# Substitutions in a minibinder against Shewanella thioester dehydrase

Target, thioester dehydrase from Shewanella: MIESQLPRVLERQVEEQQVRLLLALDAGLPFFQGHFPAQPVLPGVAQLDWAIRFGCDYFGYDAEVATLEVLKFQQLMLPDTKIELLLNNQPGQNKFSFSYQLGDSRFASGRVLLAKGEH

Starting binder: MSLKLLIKIFKNVLKNAEKEKDKEIQKLNIAFFLVGSGLSKEDAYKILMEALKISKKEAKKIYNELEEEYKELLKQ

Computed backbone of the complex, before any changes:
Amino acid sequence: MIESQLPRVLERQVEEQQVRLLLALDAGLPFFQGHFPAQPVLPGVAQLDWAIRFGCDYFGYDAEVATLEVLKFQQLMLPDTKIELLLNNQPGQNKFSFSYQLGDSRFASGRVLLAKGEH
Amino acid sequence: MSLKLLIKIFKNVLKNAEKEKDKEIQKLNIAFFLVGSGLSKEDAYKILMEALKISKKEAKKIYNELEEEYKELLKQ
């Protein structure tokens, strides 16, 4: 079972179908100590877990994740940095997209597809 | 996140990596998911075995190669 601690949110802009969060990647987060001692980086599953948890909370999804689509990991996310997380809902399609970015730099992105029902 | 879901996600990562023309980005996406994701080695082996229909021995070999490539990327 993979579980992650949520990062500090330094800024937030919440709209009906769009959320922007500025996240602090504090070096003290437990993910950096075990991954990897020589060069700490934010693990991919933490990036996905944060996007899923924030997106589901803000957009009101309570269903399980069915899959993730169009996943791209482009740059490593390092400790003691700030990263924007942009969430865009596609209401009626049980989908939302996420993007980790800062300025013109793109770090990771994808689309979360929620399960239609609990059956 | 269940192993079943992780296998589905990894198959999507492979599909997208096959379309990627930049070999460094292709390697990053694959290695980042399996090695850089925080998964245990045992879970990563299971994902490789199921997604590629290979033995555990071959999965360990592939994982070790990806791990070395990921460490080289960290040095940059």

All structures and binding effects described here are computed rather than measured.

## Step 1: G38T

The binder's loop residue Gly38 grazes target His35 and Pro43. True or false: the G38T variant and the starting design bind about equally?

Prediction: False; the variant binds worse, and the start remains the working design. No reliable pose emerges, so contacts cannot explain the loss. The loop may have little room for a branched side chain.

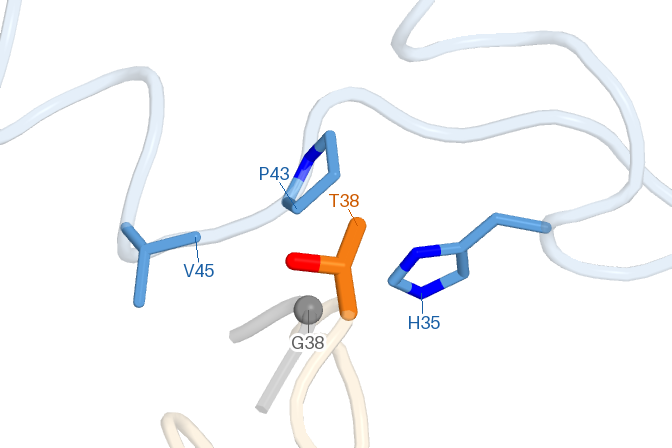
G38T near target His35, Pro43 and Val45, with the old side chain gray, the new one orange and target residues blue. These views use one predicted model apiece and draw its polar contacts as dashes; the text goes by what most predictions agree on, which may be fewer bonds.

## Step 2: N29T and F32M

In binder helix 2, Asn29 touches target Phe73 and hydrogen-bonds to its backbone, while Phe32 lies against target Gly44, Gln47, Phe73 and Leu76. Would the N29T and F32M variant bind less well than the working design?

Prediction: No, it would bind far better, and both substitutions are kept. Thr29 retains the hydrogen bond and rests against target Lys72; Met32 touches Gly44 and Phe73. Elsewhere, binder Met1, Asn12 and Asn16 gain contacts. Flexible methionine may let the helices settle better, but neither substitution can be credited alone.

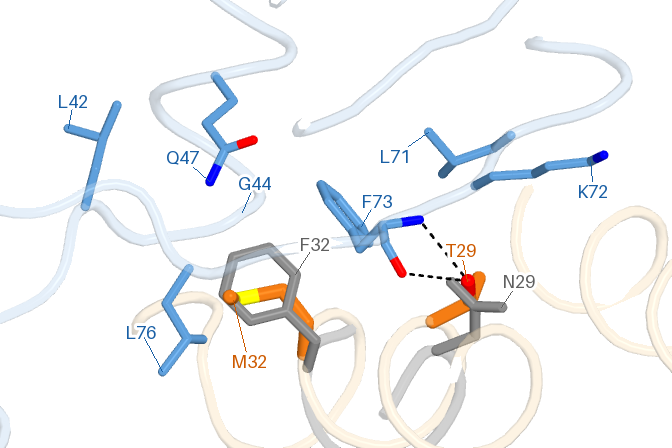
N29T and F32M with target residues including Gly44, Lys72 and Phe73.

## Step 3: S37G

The binder's loop residue Ser37 sits against target Gly44 and Val45. Which way does affinity move with S37G?

Prediction: Upward, so Gly37 joins the working design. Its backbone hydrogen-bonds to that of target Val45, which binder Leu39 now also touches, although binder Asn16 eases off target Val70. Glycine's freedom may help align the two backbones.

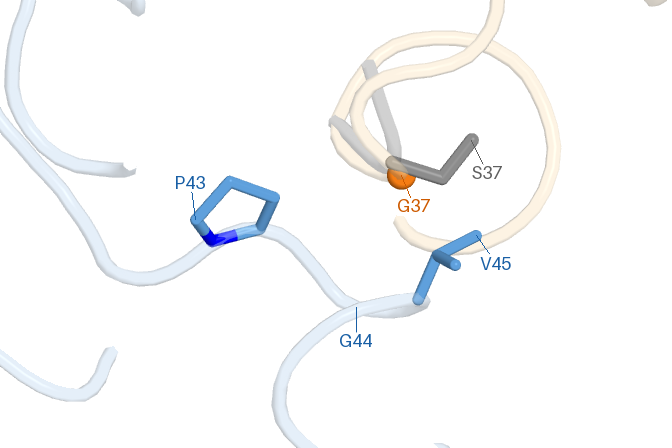
S37G beside target Pro43, Gly44 and Val45.

## Step 4: M1L

At the binder's N-terminus, Met1 leans on target Leu48. True or false: the M1L variant binds about as well as the working design?

Prediction: False; it binds worse, and Met1 stays. Leucine touches the same target residue, so the contacts leave the difference unexplained.

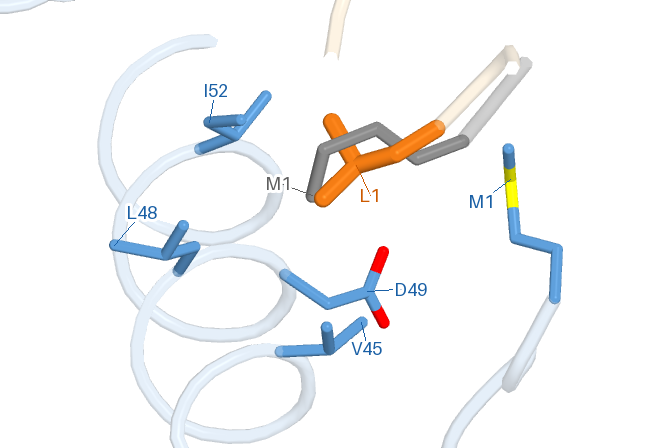
M1L near target Val45, Leu48, Asp49 and Ile52.

## Step 5: N16Q, T29N and G36A

Asn16 in binder helix 1 skims target Glu69, Val70 and Leu71, and binder Thr29 engages target Lys72 and Phe73. The backbone of binder loop residue Gly36 hydrogen-bonds to target His35 and Gly44. Would N16Q, T29N and G36A together weaken binding?

Prediction: Yes, and none is kept. Gln16 reaches target Val70 and Asn29 holds the bond to Phe73, but Ala36 loses both of glycine's bonds. Binder Glu20 and Ile25 also let go of target Lys72. A disturbed loop is a plausible cause, though the three effects are entangled.

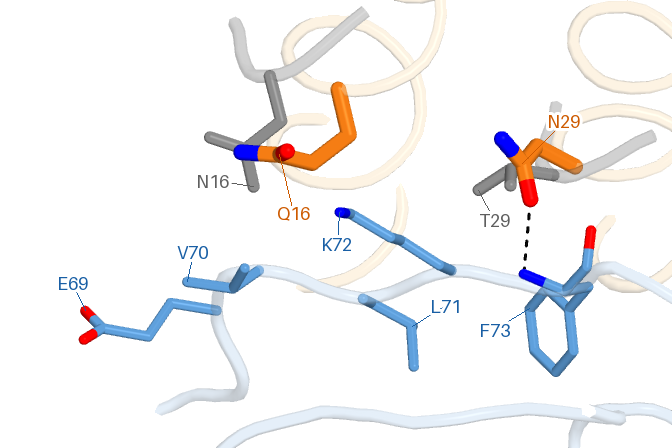
T29N and N16Q along target Glu69 to Phe73.

## Step 6: N16Q

Binder Asn16 has only glancing contact with target Glu69 to Leu71. Which way does affinity move with N16Q alone?

Prediction: Essentially nowhere, so Asn16 stays. Gln16 again meets target Val70 without evident benefit. This suggests that the previous loss comes from T29N, G36A or both.

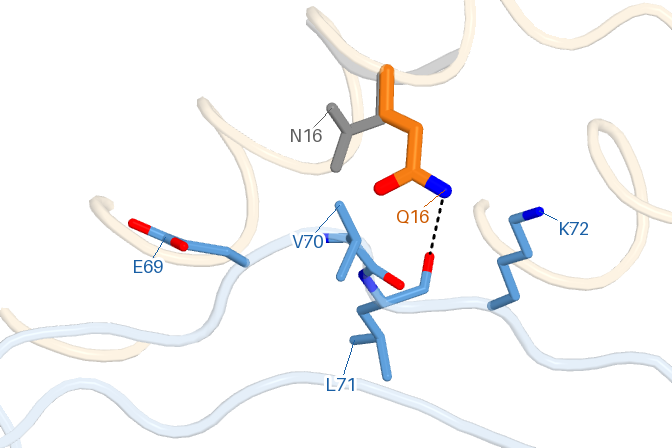
N16Q beside target Glu69, Val70, Leu71 and Lys72.

## Step 7: L28S

Leu28 in binder helix 2 lies across target Phe73, Gln74 and Gln75. True or false: the L28S variant and the working design bind about equally?

Prediction: False; the variant binds better and is carried forward. Ser28 hydrogen-bonds to the backbone of target Phe73, and the backbone of binder Thr29 now does too. Satisfying this stretch of target backbone probably outweighs the lost leucine packing.

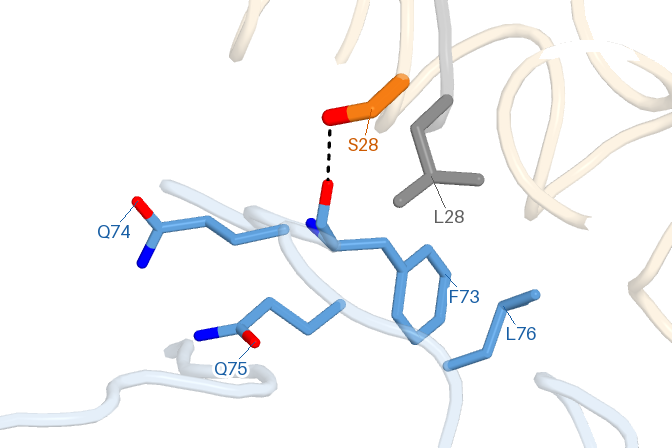
L28S against target Phe73 to Leu76.

## Step 8: I25E

Ile25 in binder helix 2 contacts target Lys72 and Gln74. Would the I25E variant bind less well than the working design?

Prediction: Yes, less well, and it is set aside. Glu25 keeps both contacts and adds a salt bridge to Lys72 and a hydrogen bond to Gln74, but the bond between the backbones of binder Thr29 and target Phe73 disappears. The new polar pairings may not repay that loss and the cost of shedding water.

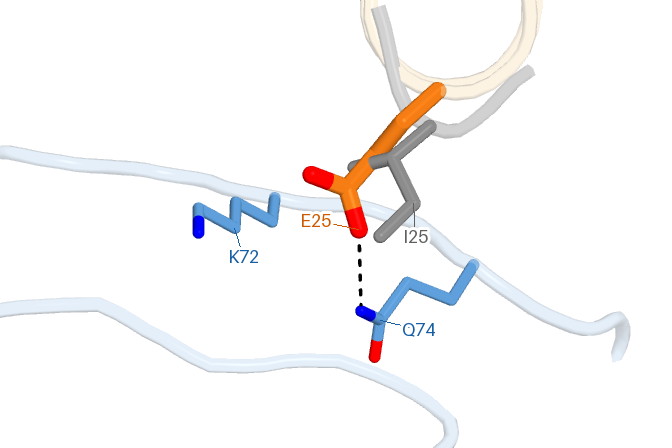
I25E with target Lys72 and Gln74.

## Step 9: I9F

Ile9 in binder helix 1 rests on the target strand at Thr67 and Leu68. In which direction does I9F move affinity?

Prediction: Downward, so Ile9 stays. Phe9 keeps those neighbours and also reaches target Leu48 and Val65. The extra contacts do not explain the decline; perhaps the rigid ring fits only with strain.

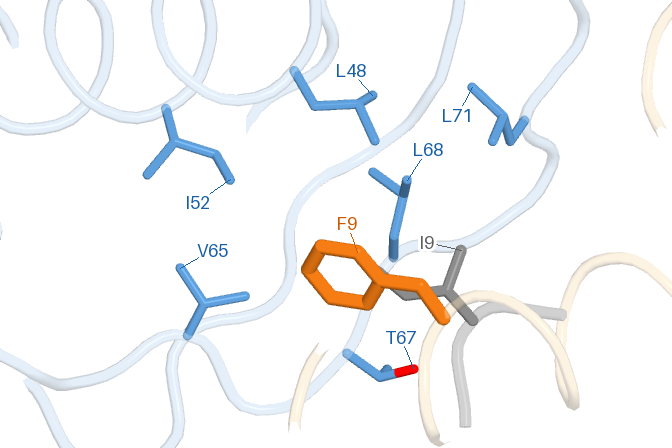
I9F among target residues including Leu48, Val65, Thr67 and Leu68.

## Step 10: G38S

Binder Gly38 lightly brushes target His35 and Pro43. True or false: G38S leaves binding about the same?

Prediction: False; binding worsens, and Gly38 stays. Ser38 presses on target Pro43 and Val45, while binder Gly36 and Gly37 lose their backbone bonds to target Gly44 and Val45. Together with G38T, this suggests that a side chain here displaces the loop.

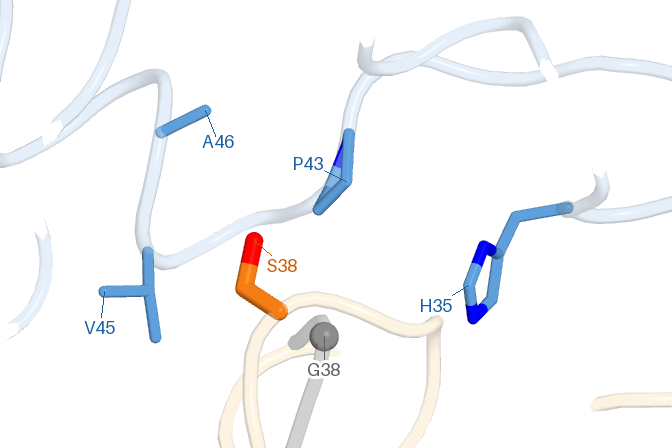
G38S near target His35, Pro43, Val45 and Ala46.

## Step 11: I9M

Binder Ile9 sets its branched side chain against target Thr67 and Leu68. Would the I9M variant bind less well?

Prediction: Yes, far less well, and Ile9 is retained. Met9 keeps only Leu68, and binder Asn12 loses its bond to that residue's backbone. Since phenylalanine also fares worse, isoleucine's compact shape probably matters more than hydrophobicity alone.

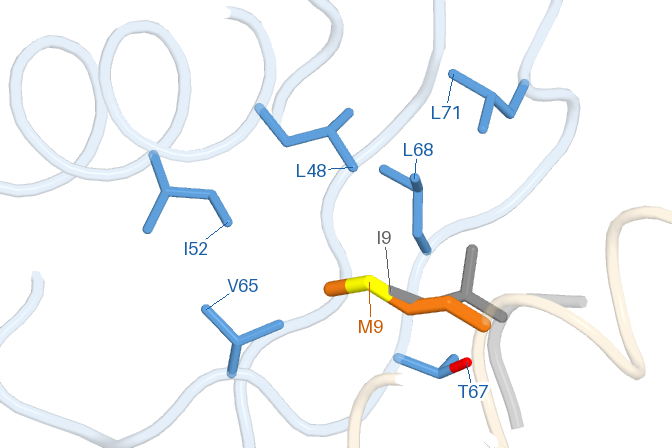
I9M with target residues including Thr67, Leu68 and Leu71.

## Step 12: N12L

Asn12 in binder helix 1 hydrogen-bonds to target Thr67 and the backbone of Leu68. Which way does affinity move with N12L?

Prediction: Sharply downward, so Asn12 stays. Leu12 lies against target Ala66 to Leu68 and the pose shifts, breaking contacts made by binder Leu5, Ile9 and Glu20. A nonpolar side chain likely suits the strand's exposed polar groups poorly.

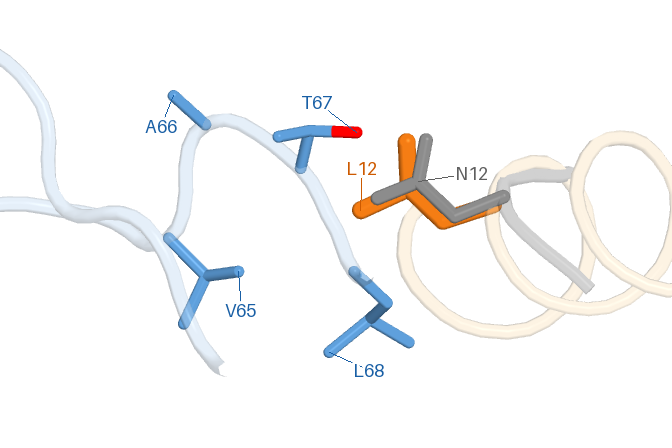
N12L near target Val65 to Leu68, with the old binder laid onto the new pose.

## Step 13: I25E, S28F and Y70F

Binder Ile25 touches target Lys72 and Gln74, and binder Ser28 bonds to the backbone of target Phe73. Tyr70 in binder helix 4 rests on target Phe36 and Leu76. True or false: a variant with I25E, S28F and Y70F binds about as well as the working design?

Prediction: False; it binds better, and all three are kept. Glu25 forms a salt bridge with Lys72 and a hydrogen bond with Gln74. Phe28 trades serine's bond for broad packing along target Phe73 to Leu76, and Phe70 keeps tyrosine's partners. Because I25E alone is unfavourable, its companions presumably compensate for it or change its setting, but their shares are unknown.

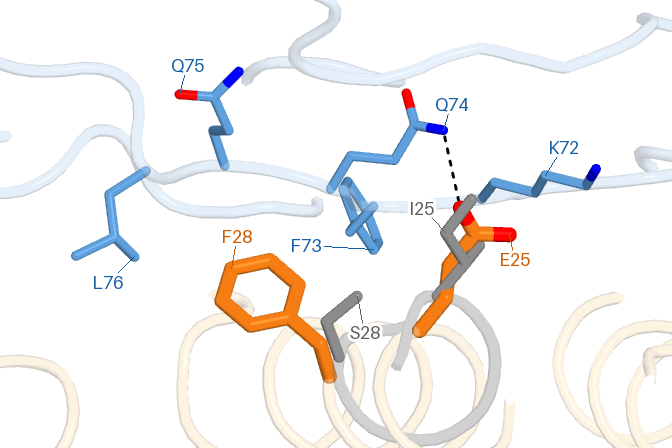
I25E and S28F along target Lys72 to Leu76.

## Step 14: N12Q

Binder Asn12 still hydrogen-bonds to target Thr67 and Leu68. Would the N12Q variant bind less well?

Prediction: No, about as well, and Asn12 remains. Gln12 hardly reaches either residue, so those bonds appear dispensable in this design. Set beside N12L, this suggests that polarity matters more here than the exact bonds.

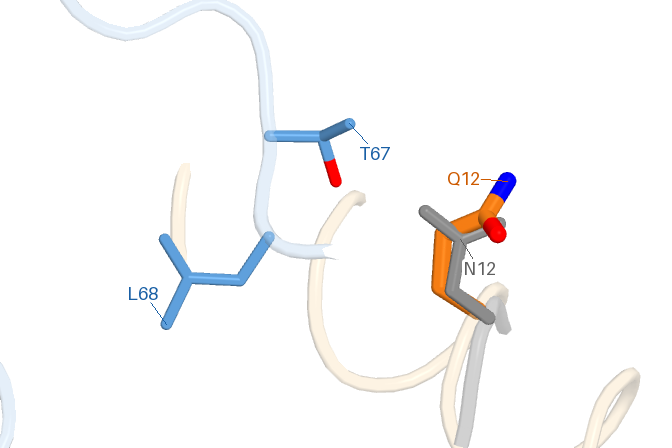
N12Q beside target Thr67 and Leu68.

## Step 15: E20D

The binder's loop residue Glu20 forms a salt bridge with target Lys72. Where does affinity go with E20D?

Prediction: It stays about level, and Glu20 remains. The shorter Asp20 makes no lasting target contact. The bridge may matter little because binder Glu25 also pairs with that lysine.

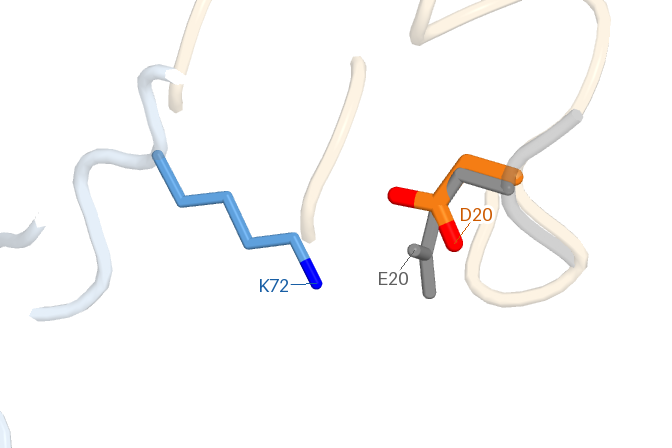
E20D near target Lys72.

## Step 16: G36E

Binder Gly36 bonds through its backbone to target His35 and Gly44. True or false: the G36E variant and the working design bind about equally?

Prediction: False; the variant binds far worse, and Gly36 stays. Glu36 bonds to both partners and lies against target His35, Phe36 and Val41, but binder Glu20, Met32 and Phe33 each lose a contact. Fitting a charged side chain into this close approach may be costly and unsettle the rest of the interface.

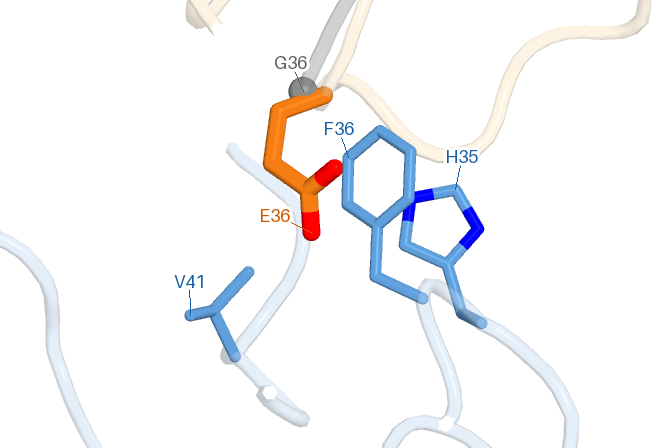
G36E with target His35, Phe36 and Val41.

## Step 17: K8S and G37L

Lys8 in binder helix 1 skims target Ala66 and Thr67, while binder Gly37 shares a backbone hydrogen bond with target Val45. Would K8S with G37L weaken binding?

Prediction: No, binding is about the same, and neither is adopted. Ser8 hydrogen-bonds to Thr67. Leu37 bonds to the backbones of target Gly44 and Val45 and touches Phe73, while binder Met1, Met32 and Gly38 each lose a contact. Gains and losses may cancel, and position 37 apparently accepts bulk, at least alongside K8S.

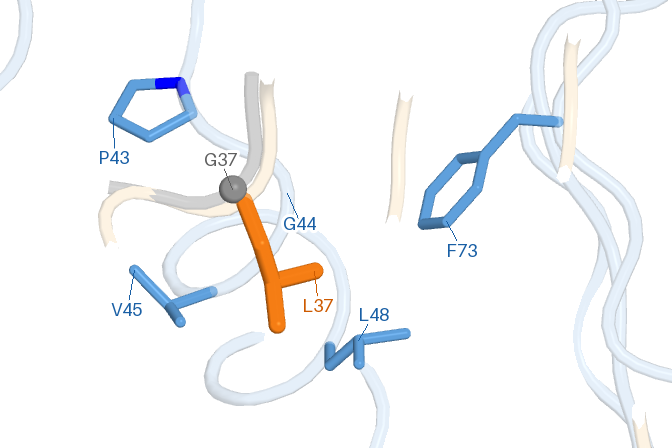
G37L among target residues including Gly44, Val45 and Phe73.

## The final design

The best design comes from step 13 and is predicted to bind far better than the start, from which it differs by I25E, L28F, N29T, F32M, S37G and Y70F.

Final binder: MSLKLLIKIFKNVLKNAEKEKDKEEQKFTIAMFLVGGGLSKEDAYKILMEALKISKKEAKKIYNELEEEFKELLKQ

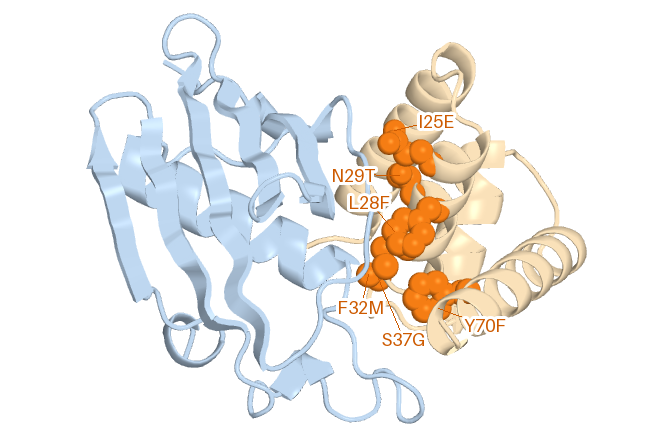
The final complex, with the target pale blue, the binder pale orange and side chains that differ from the start as orange spheres.

## What this target wants

The predictions favour a binder loop whose backbone bonds to target His35, Gly44 and Val45. They prefer glycine at binder positions 36 and 38; position 37 is more permissive, though glycine does better than serine.

Along target Val65 to Leu71, they favour compact Ile9 and a polar amide at binder position 12, flanked by the untested hydrophobic contacts of Leu5 and Val13. At binder position 1, methionine is preferred to leucine against target Leu48.

Across target Lys72 to Leu76, they favour binder Thr29 with Met32, and Glu25 with Phe28 and Phe70, the last also touching target Phe36. These supply a backbone hydrogen bond, a countercharge and nonpolar packing, and are supported as groups rather than singly.

The predictions argue against side chains at binder position 38, glutamate at 36, phenylalanine or methionine at 9, and leucine at 12, even where these add contacts.